Mutations in a minibinder designed against the ribonuclease P protein component

The target is the ribonuclease P protein component from Bacillales.

Target sequence: MKRTYRLRNRRDFASVFKYGKSTANRYFVLYVLNKREEGSVRIGISVSKKVAKRAVDRNRVKRLVKEVVRQWIGQLPDGVDLIIIARKAAVGLNYRQTEQQLVHVFKKARLDVRDSDAPKR

Starting binder sequence: EISDEELKKKIIEMYEEVVDLIEKGEAGREELIKFAKEFEEIAEKVENEELYDIAMVIADQAEEYLEQ

The two are predicted to dock like this:
Amino acid sequence: MKRTYRLRNRRDFASVFKYGKSTANRYFVLYVLNKREEGSVRIGISVSKKVAKRAVDRNRVKRLVKEVVRQWIGQLPDGVDLIIIARKAAVGLNYRQTEQQLVHVFKKARLDVRDSDAPKR
Amino acid sequence: EISDEELKKKIIEMYEEVVDLIEKGEAGREELIKFAKEFEEIAEKVENEELYDIAMVIADQAEEYLEQ
């Protein structure tokens, strides 16, 4: 079974915005859609031009978020589609700061993830 | 008086219409530019930060399609 899945389809984004529930902190907005079917978790990441005008800056934020999420993908429930939207405050965060804020917003959405104590087995 | 929930539904319905046109190959360049501008204008008027974020994501996706 694949461990990392990306949500990239525009129609799937529309479905998550339409049926999902949002939670936010200063740095990120998190949409969560619990699907009624079996399937692996899928995660979409969006950084708009209003957040970071240069593509290199947007791609850096996306890369940091991907790296953080990759560490906990196995802790996330199956059958869930997620969209992570970066806010302007997220630009310029390093890896640890990005992880801290993602852990915070995921916990706020009741998706507990562990940044330092991930299960070893 | 439109609630934030009703406005969100309206924004998403507009987005679904754009996605339908793109998937059918019926989305004209000028029409997509107009949609992107409409979503940006909506984002500028809303006070709800989450609706702002959604509208800007949608506007960027329309523009990304144009740039390929």

All structures and binding outcomes described here are computational predictions, not experimental measurements.

Round 1 introduces Ile12Val, Asp53Lys and Tyr65Trp into the starting binder, the initial parent sequence. Ile12, in helix 1, rests against target Phe17 and Lys18; in helix 3, Asp53 forms a salt bridge with target Arg87 and Tyr65 contacts target Arg10. The mutant should bind much less avidly than the parent and is discarded. No reliable complex is predicted. Repulsion between Lys53 and the arginine is plausible, but the three effects cannot be separated.

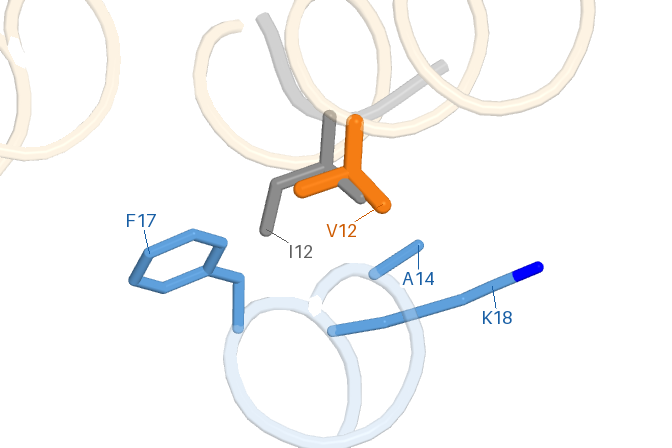
Ile12Val near target Ala14, Phe17 and Lys18, with the old side chain gray, the new one orange and target residues blue. Dashes in these pictures mark polar contacts in a single prediction; the description keeps to bonds found in a majority of the models.

Round 2 tests Glu63Ile, replacing a helix 3 glutamate paired with target Lys49. Predicted binding is essentially preserved, and the parent stays. Ile63 only grazes the lysine, and binder Lys8 loses its hydrogen bond to the backbone of target Phe17. Neither polar contact seems essential.

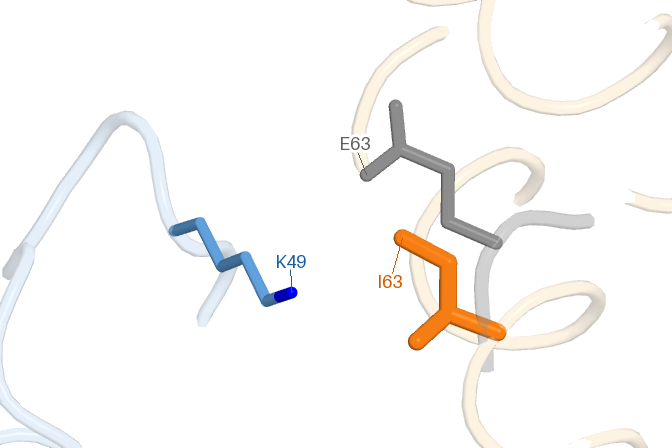
Glu63Ile beside target Lys49.

Round 3 combines Glu49Ile and Val57Glu in helix 3. Glu49 pairs with target Arg87, while Val57 nestles against target Phe17, Ser46 and Ile85. In comparison to the parent, the binder shows a large loss of predicted affinity, and both mutations are dropped. Its placement becomes uncertain. Burying a carboxylate in a largely nonpolar patch is probably costly, and the removed salt bridge may also matter.

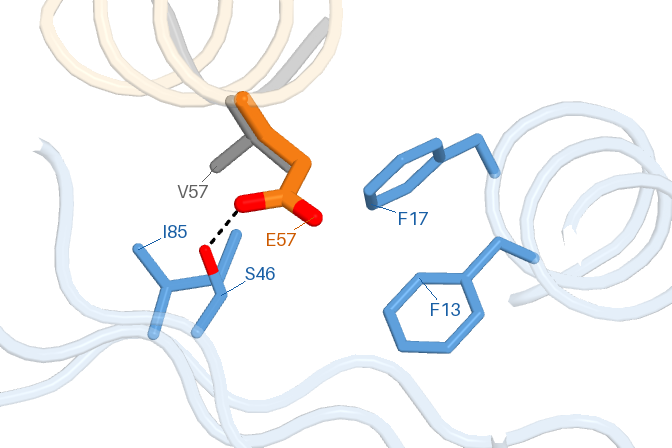
Val57Glu among target Phe13, Phe17, Ser46 and Ile85.

Round 4 makes Asp53Glu, lengthening an acidic partner of target Arg87. In this model, the binder appears no better or worse at binding, so the parent is retained. Glu53 keeps the salt bridge and also reaches target Val29, suggesting that either acid can serve here.

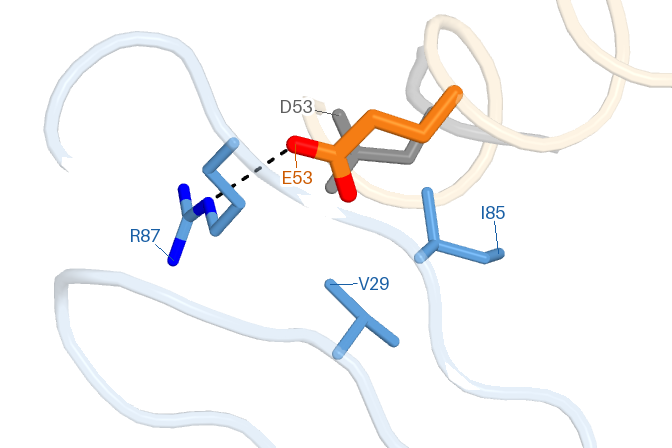
Asp53Glu with target Val29, Ile85 and Arg87.

Round 5 tests Glu63Met, again replacing a partner of target Lys49. Once it is introduced, the binder is predicted to be neither tighter nor weaker, and the parent stands. Met63 makes no lasting target contact. As in round 2, the salt bridge looks dispensable, perhaps because exposed charges are already well solvated by water.

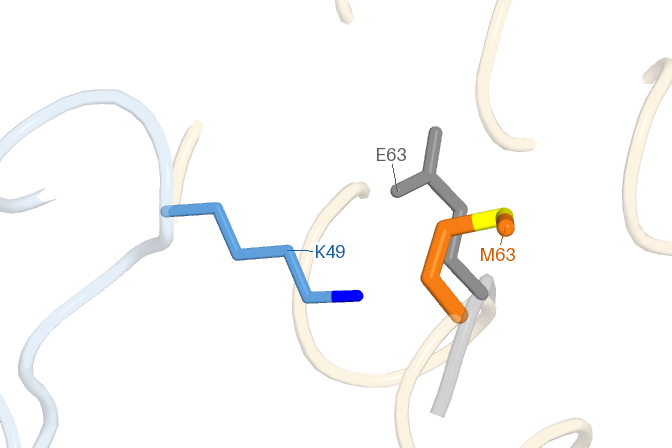
Glu63Met beside target Lys49.

Round 6 alters helix 1 by Ile12Arg and Glu16Arg. Ile12 lies against target Phe17 and Lys18, and Glu16 pairs with that same lysine. The binder's predicted grip is greatly loosened, and the pair is rejected. The model finds no dependable arrangement of the two proteins. Both arginines would bring positive charge near the lysine, one at the expense of a hydrophobic contact.

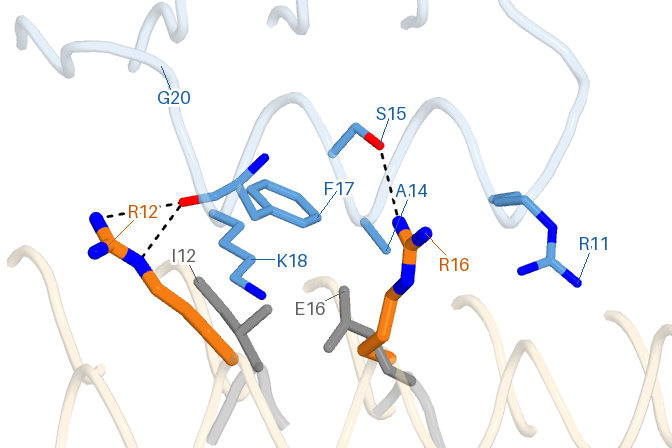
Ile12Arg and Glu16Arg facing target Arg11, Ala14, Phe17 and Lys18.

Round 7 makes Val57Ala, shortening the side chain that meets target Phe17, Ser46 and Ile85. The mutant should bind about as well as the parent, which is kept. Ala57 still touches Phe17 and Ile85, and binder Ile58 now reaches Phe17, possibly compensating for the smaller residue. Binder Lys8 and Tyr15 lose their hydrogen bonds to the target backbone without evident net cost.

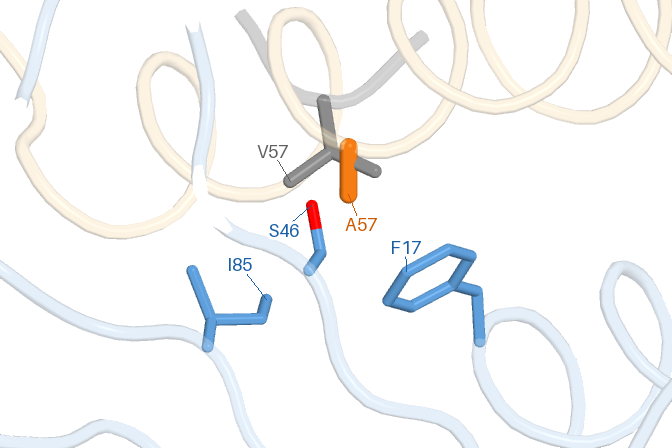
Val57Ala with target Phe17, Ser46 and Ile85.

Round 8 combines Ile58Met and Ala62Ile at helix 3 positions that lack persistent target contacts. Predicted binding is improved, and this mutant becomes the parent sequence. Met58 only brushes target Phe17, Ile62 makes no consistent target contact, and binder Tyr15 loses its hydrogen bond to the backbone of target Arg10. These contacts do not explain the gain; better packing within the binder is one possibility.

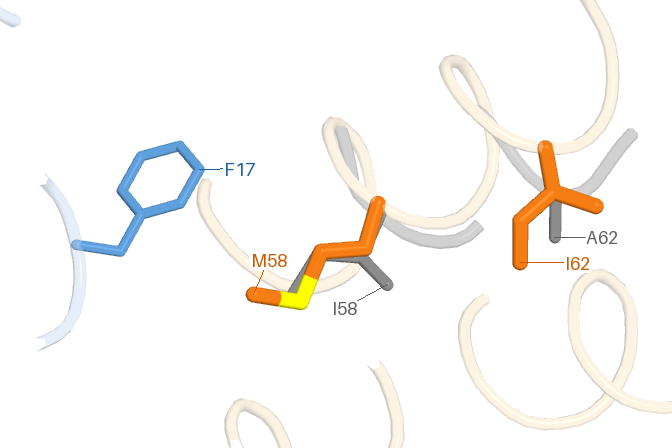
Ile58Met and Ala62Ile, shown with target Phe17.

Round 9 introduces Ile12Asp and Gln61Tyr. Ile12 contacts target Phe17 and Lys18, and Gln61, in helix 3, lies against target Phe13. Relative to the new parent, the binder shows a severe loss of computed affinity and is set aside. No trustworthy binding mode emerges. Aspartate is a poor partner for an aromatic face, and tyrosine may crowd Phe13; either could be responsible.

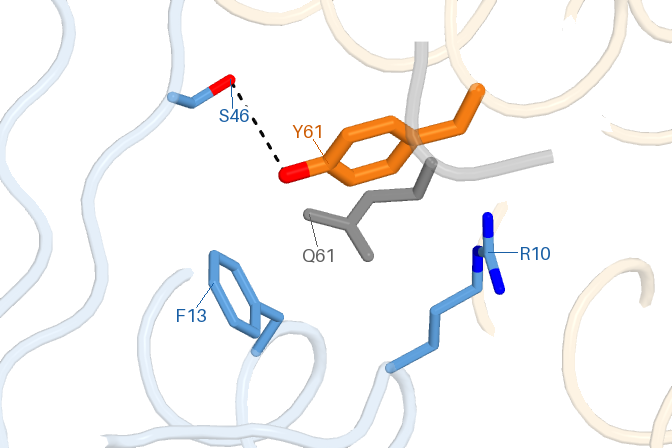
Gln61Tyr near target Arg10, Phe13 and Ser46.

Round 10 brings together Glu23Arg, Tyr52His and Asp60Ile. Glu23, in helix 1, pairs with target Arg11, while Tyr52 and Asp60, in helix 3, touch target Lys50 and Ser48, respectively. In this model, the binder appears far worse at binding, and the parent is unchanged. The complex cannot be modelled with certainty. Removing two acids and adding an arginine probably suits this basic surface poorly, although no mutation is isolated.

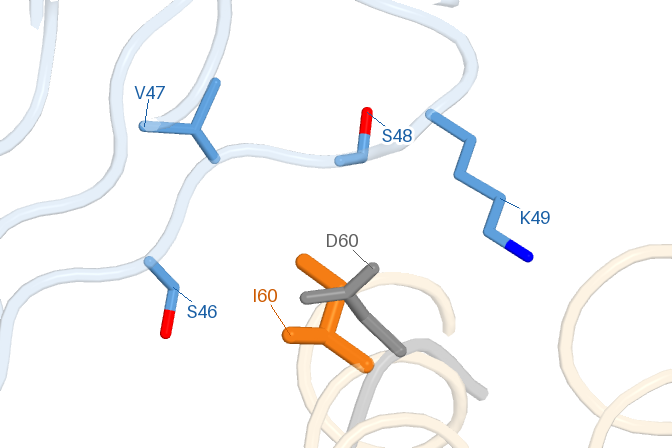
Asp60Ile alongside target Ser46, Val47, Ser48 and Lys49.

Round 11 applies Asp53Glu to the current parent, where Asp53 still pairs with target Arg87. Once mutated, the binder is expected to be neither tighter nor weaker, so Asp53 stays. Glu53 maintains the salt bridge and this time touches target Ile85. In both backgrounds, the extra reach seems to add little.

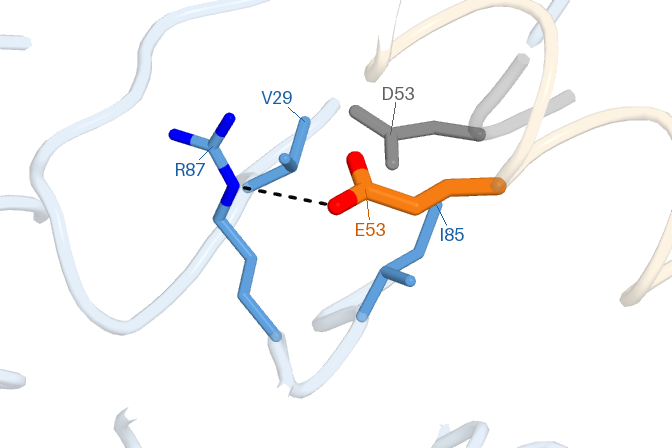
Asp53Glu near target Val29, Ile85 and Arg87.

Round 12 alters the binder by Ile12Arg and Glu23Trp, replacing the contact with target Phe17 and Lys18 and a salt bridge to target Arg11. Its modelled grip is sharply loosened, and neither mutation is kept. The bound position is unresolved. Every variant with a charge at position 12 has fared this way, consistent with a hydrophobic requirement, though each carries another mutation.

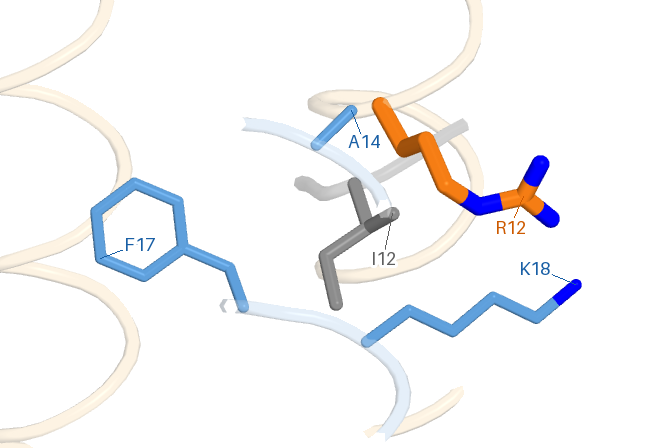
Ile12Arg near target Ala14, Phe17 and Lys18.

Round 13 tests Tyr15Leu, Val19Asp and Glu63Gln. In helix 1, Tyr15 contacts target Arg10 and Ala14, and Val19 contacts target Arg10 and Arg11; Glu63 pairs with target Lys49. The mutant should bind less avidly than the parent and is not carried forward. Leu15 touches only Arg10, and Gln63 disengages. Asp19 forms salt bridges with both arginines, but binder Glu23 loses its bridge to Arg11. Binder Glu50 and Tyr65 also lose interactions, while Asp53 and Asp60 gain some. Since position 63 tolerated earlier substitutions, the helix 1 changes are the likelier cause: new ion pairs may not repay the loss of nonpolar bulk.

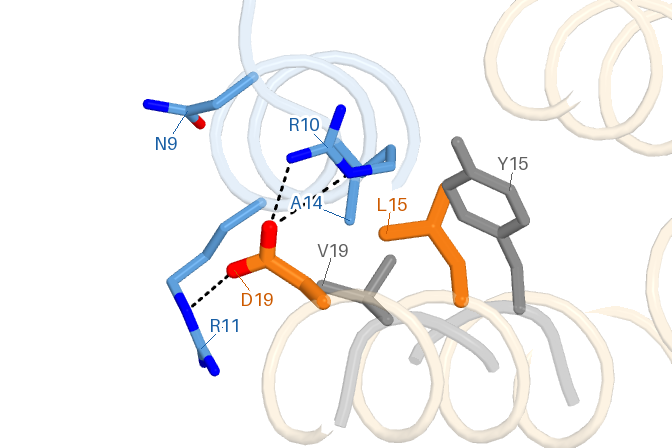
Val19Asp and Tyr15Leu with target Asn9, Arg10, Arg11 and Ala14.

Round 14 combines Met56Leu, Asp60Gln and Gln61Leu in helix 3. Met56 touches target Ser48 and Lys50, Asp60 touches target Ser48, and Gln61 touches target Phe13. Predicted binding is improved, and all three enter the parent sequence. Leu56 keeps only the Lys50 contact, Gln60 stays against Ser48 and adds a hydrogen bond to the backbone of target Lys49, and Leu61 lies on Phe13. Binder Tyr15 regains its hydrogen bond to the target backbone. Glutamine's longer reach and leucine's nonpolar match to the ring may both help, but the credit cannot be divided.

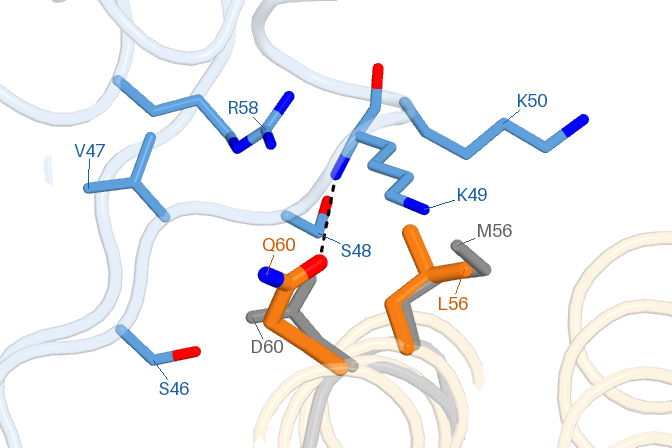
Asp60Gln and Met56Leu along target Ser46, Val47, Ser48, Lys49 and Lys50.

Round 15 introduces Ile12Val, Glu50Gln and Tyr65Phe. Ile12 meets target Phe17 and Lys18, Glu50 in helix 3 hydrogen-bonds to target Tyr31, and Tyr65 rests on target Arg10. In comparison to the parent, the binder shows a loss of predicted affinity and is discarded. Val12 no longer reaches Phe17, and Gln50 only skims target Ser22 and Tyr31, whereas Phe65 keeps its contact. The shorter hydrophobic side chain and the missing hydrogen bond are both plausible causes.

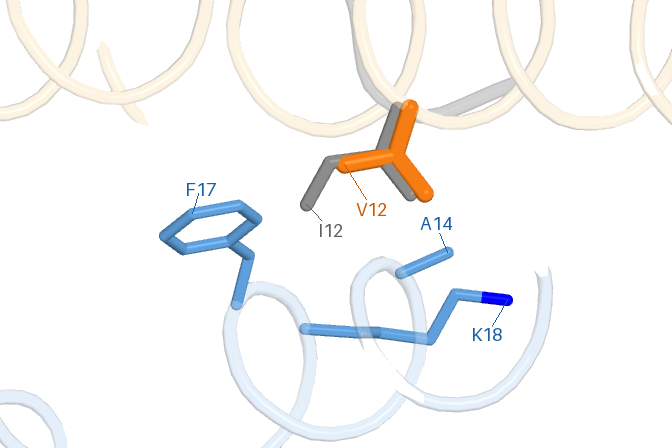
Ile12Val beside target Ala14, Phe17 and Lys18.

Round 16 makes Tyr15Phe. Tyr15 lies against target Arg10 and Ala14 and hydrogen-bonds to the Arg10 backbone. In this model, the binder appears better at binding, and the mutation is adopted. Phe15 keeps both packing contacts without the hydrogen bond, while binder Ile22 loses contact with Arg10. The ring seems to be what matters, and the hydroxyl may cost more to desolvate than its bond returns.

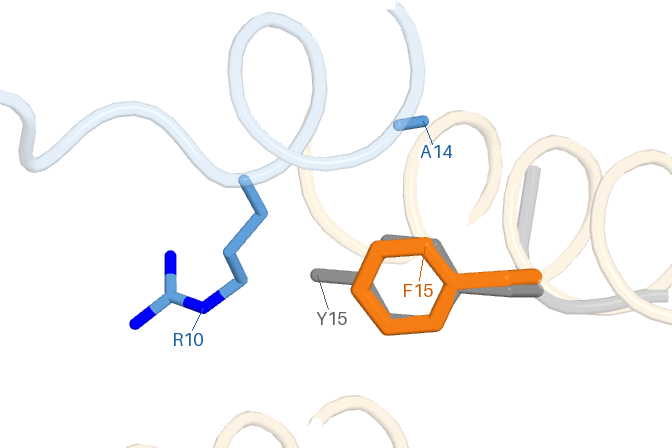
Tyr15Phe against target Arg10 and Ala14.

The best design overall carries Tyr15Phe, Met56Leu, Ile58Met, Asp60Gln, Gln61Leu and Ala62Ile. It is predicted to bind far better than the starting binder, with a confidently modelled interface.

Final binder sequence: EISDEELKKKIIEMFEEVVDLIEKGEAGREELIKFAKEFEEIAEKVENEELYDIALVMAQLIEEYLEQ

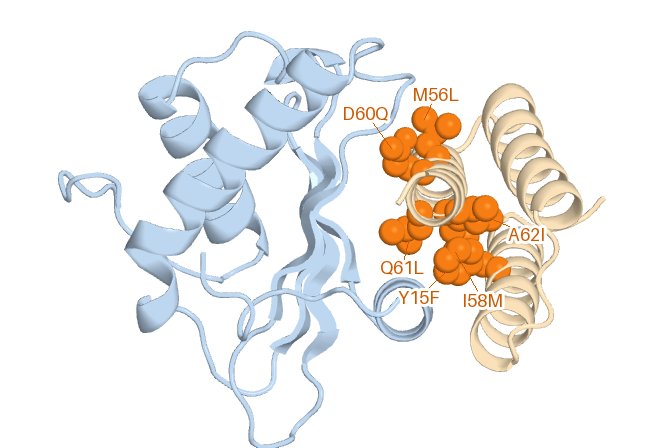
The whole final complex, with the target pale blue, the binder pale orange and side chains that differ from the start as orange spheres.

The predictions favor a nonpolar center covering target Phe13, Ala14, Phe17, Tyr31 and Ile85. The binder supplies this through Ile12, Phe15, Ile54, a small nonpolar residue at 57 (valine or alanine) and Leu61, with Val19 and Tyr65 against target Arg10. Phenylalanine over tyrosine at 15 is the only gain traced to a single mutation; Met58 and Ile62 are favored as a pair, and Leu56, Gln60 and Leu61 as a group.

Around this center, the predictions favor acidic binder residues facing the target's basic ones: Glu16 toward Lys18, Asp20 and Glu23 toward Arg11, and Glu49 and either acid at 53 toward Arg87. Binder Glu50 and Gln60 provide hydrogen bonds to target Tyr31 and the Lys49 backbone, while position 63 is permissive. On the evidence of combined mutations, the changes to avoid are charges at binder positions 12 or 57, smaller side chains at 12 or 15, and positive residues in place of the acids at 16, 23 or 53.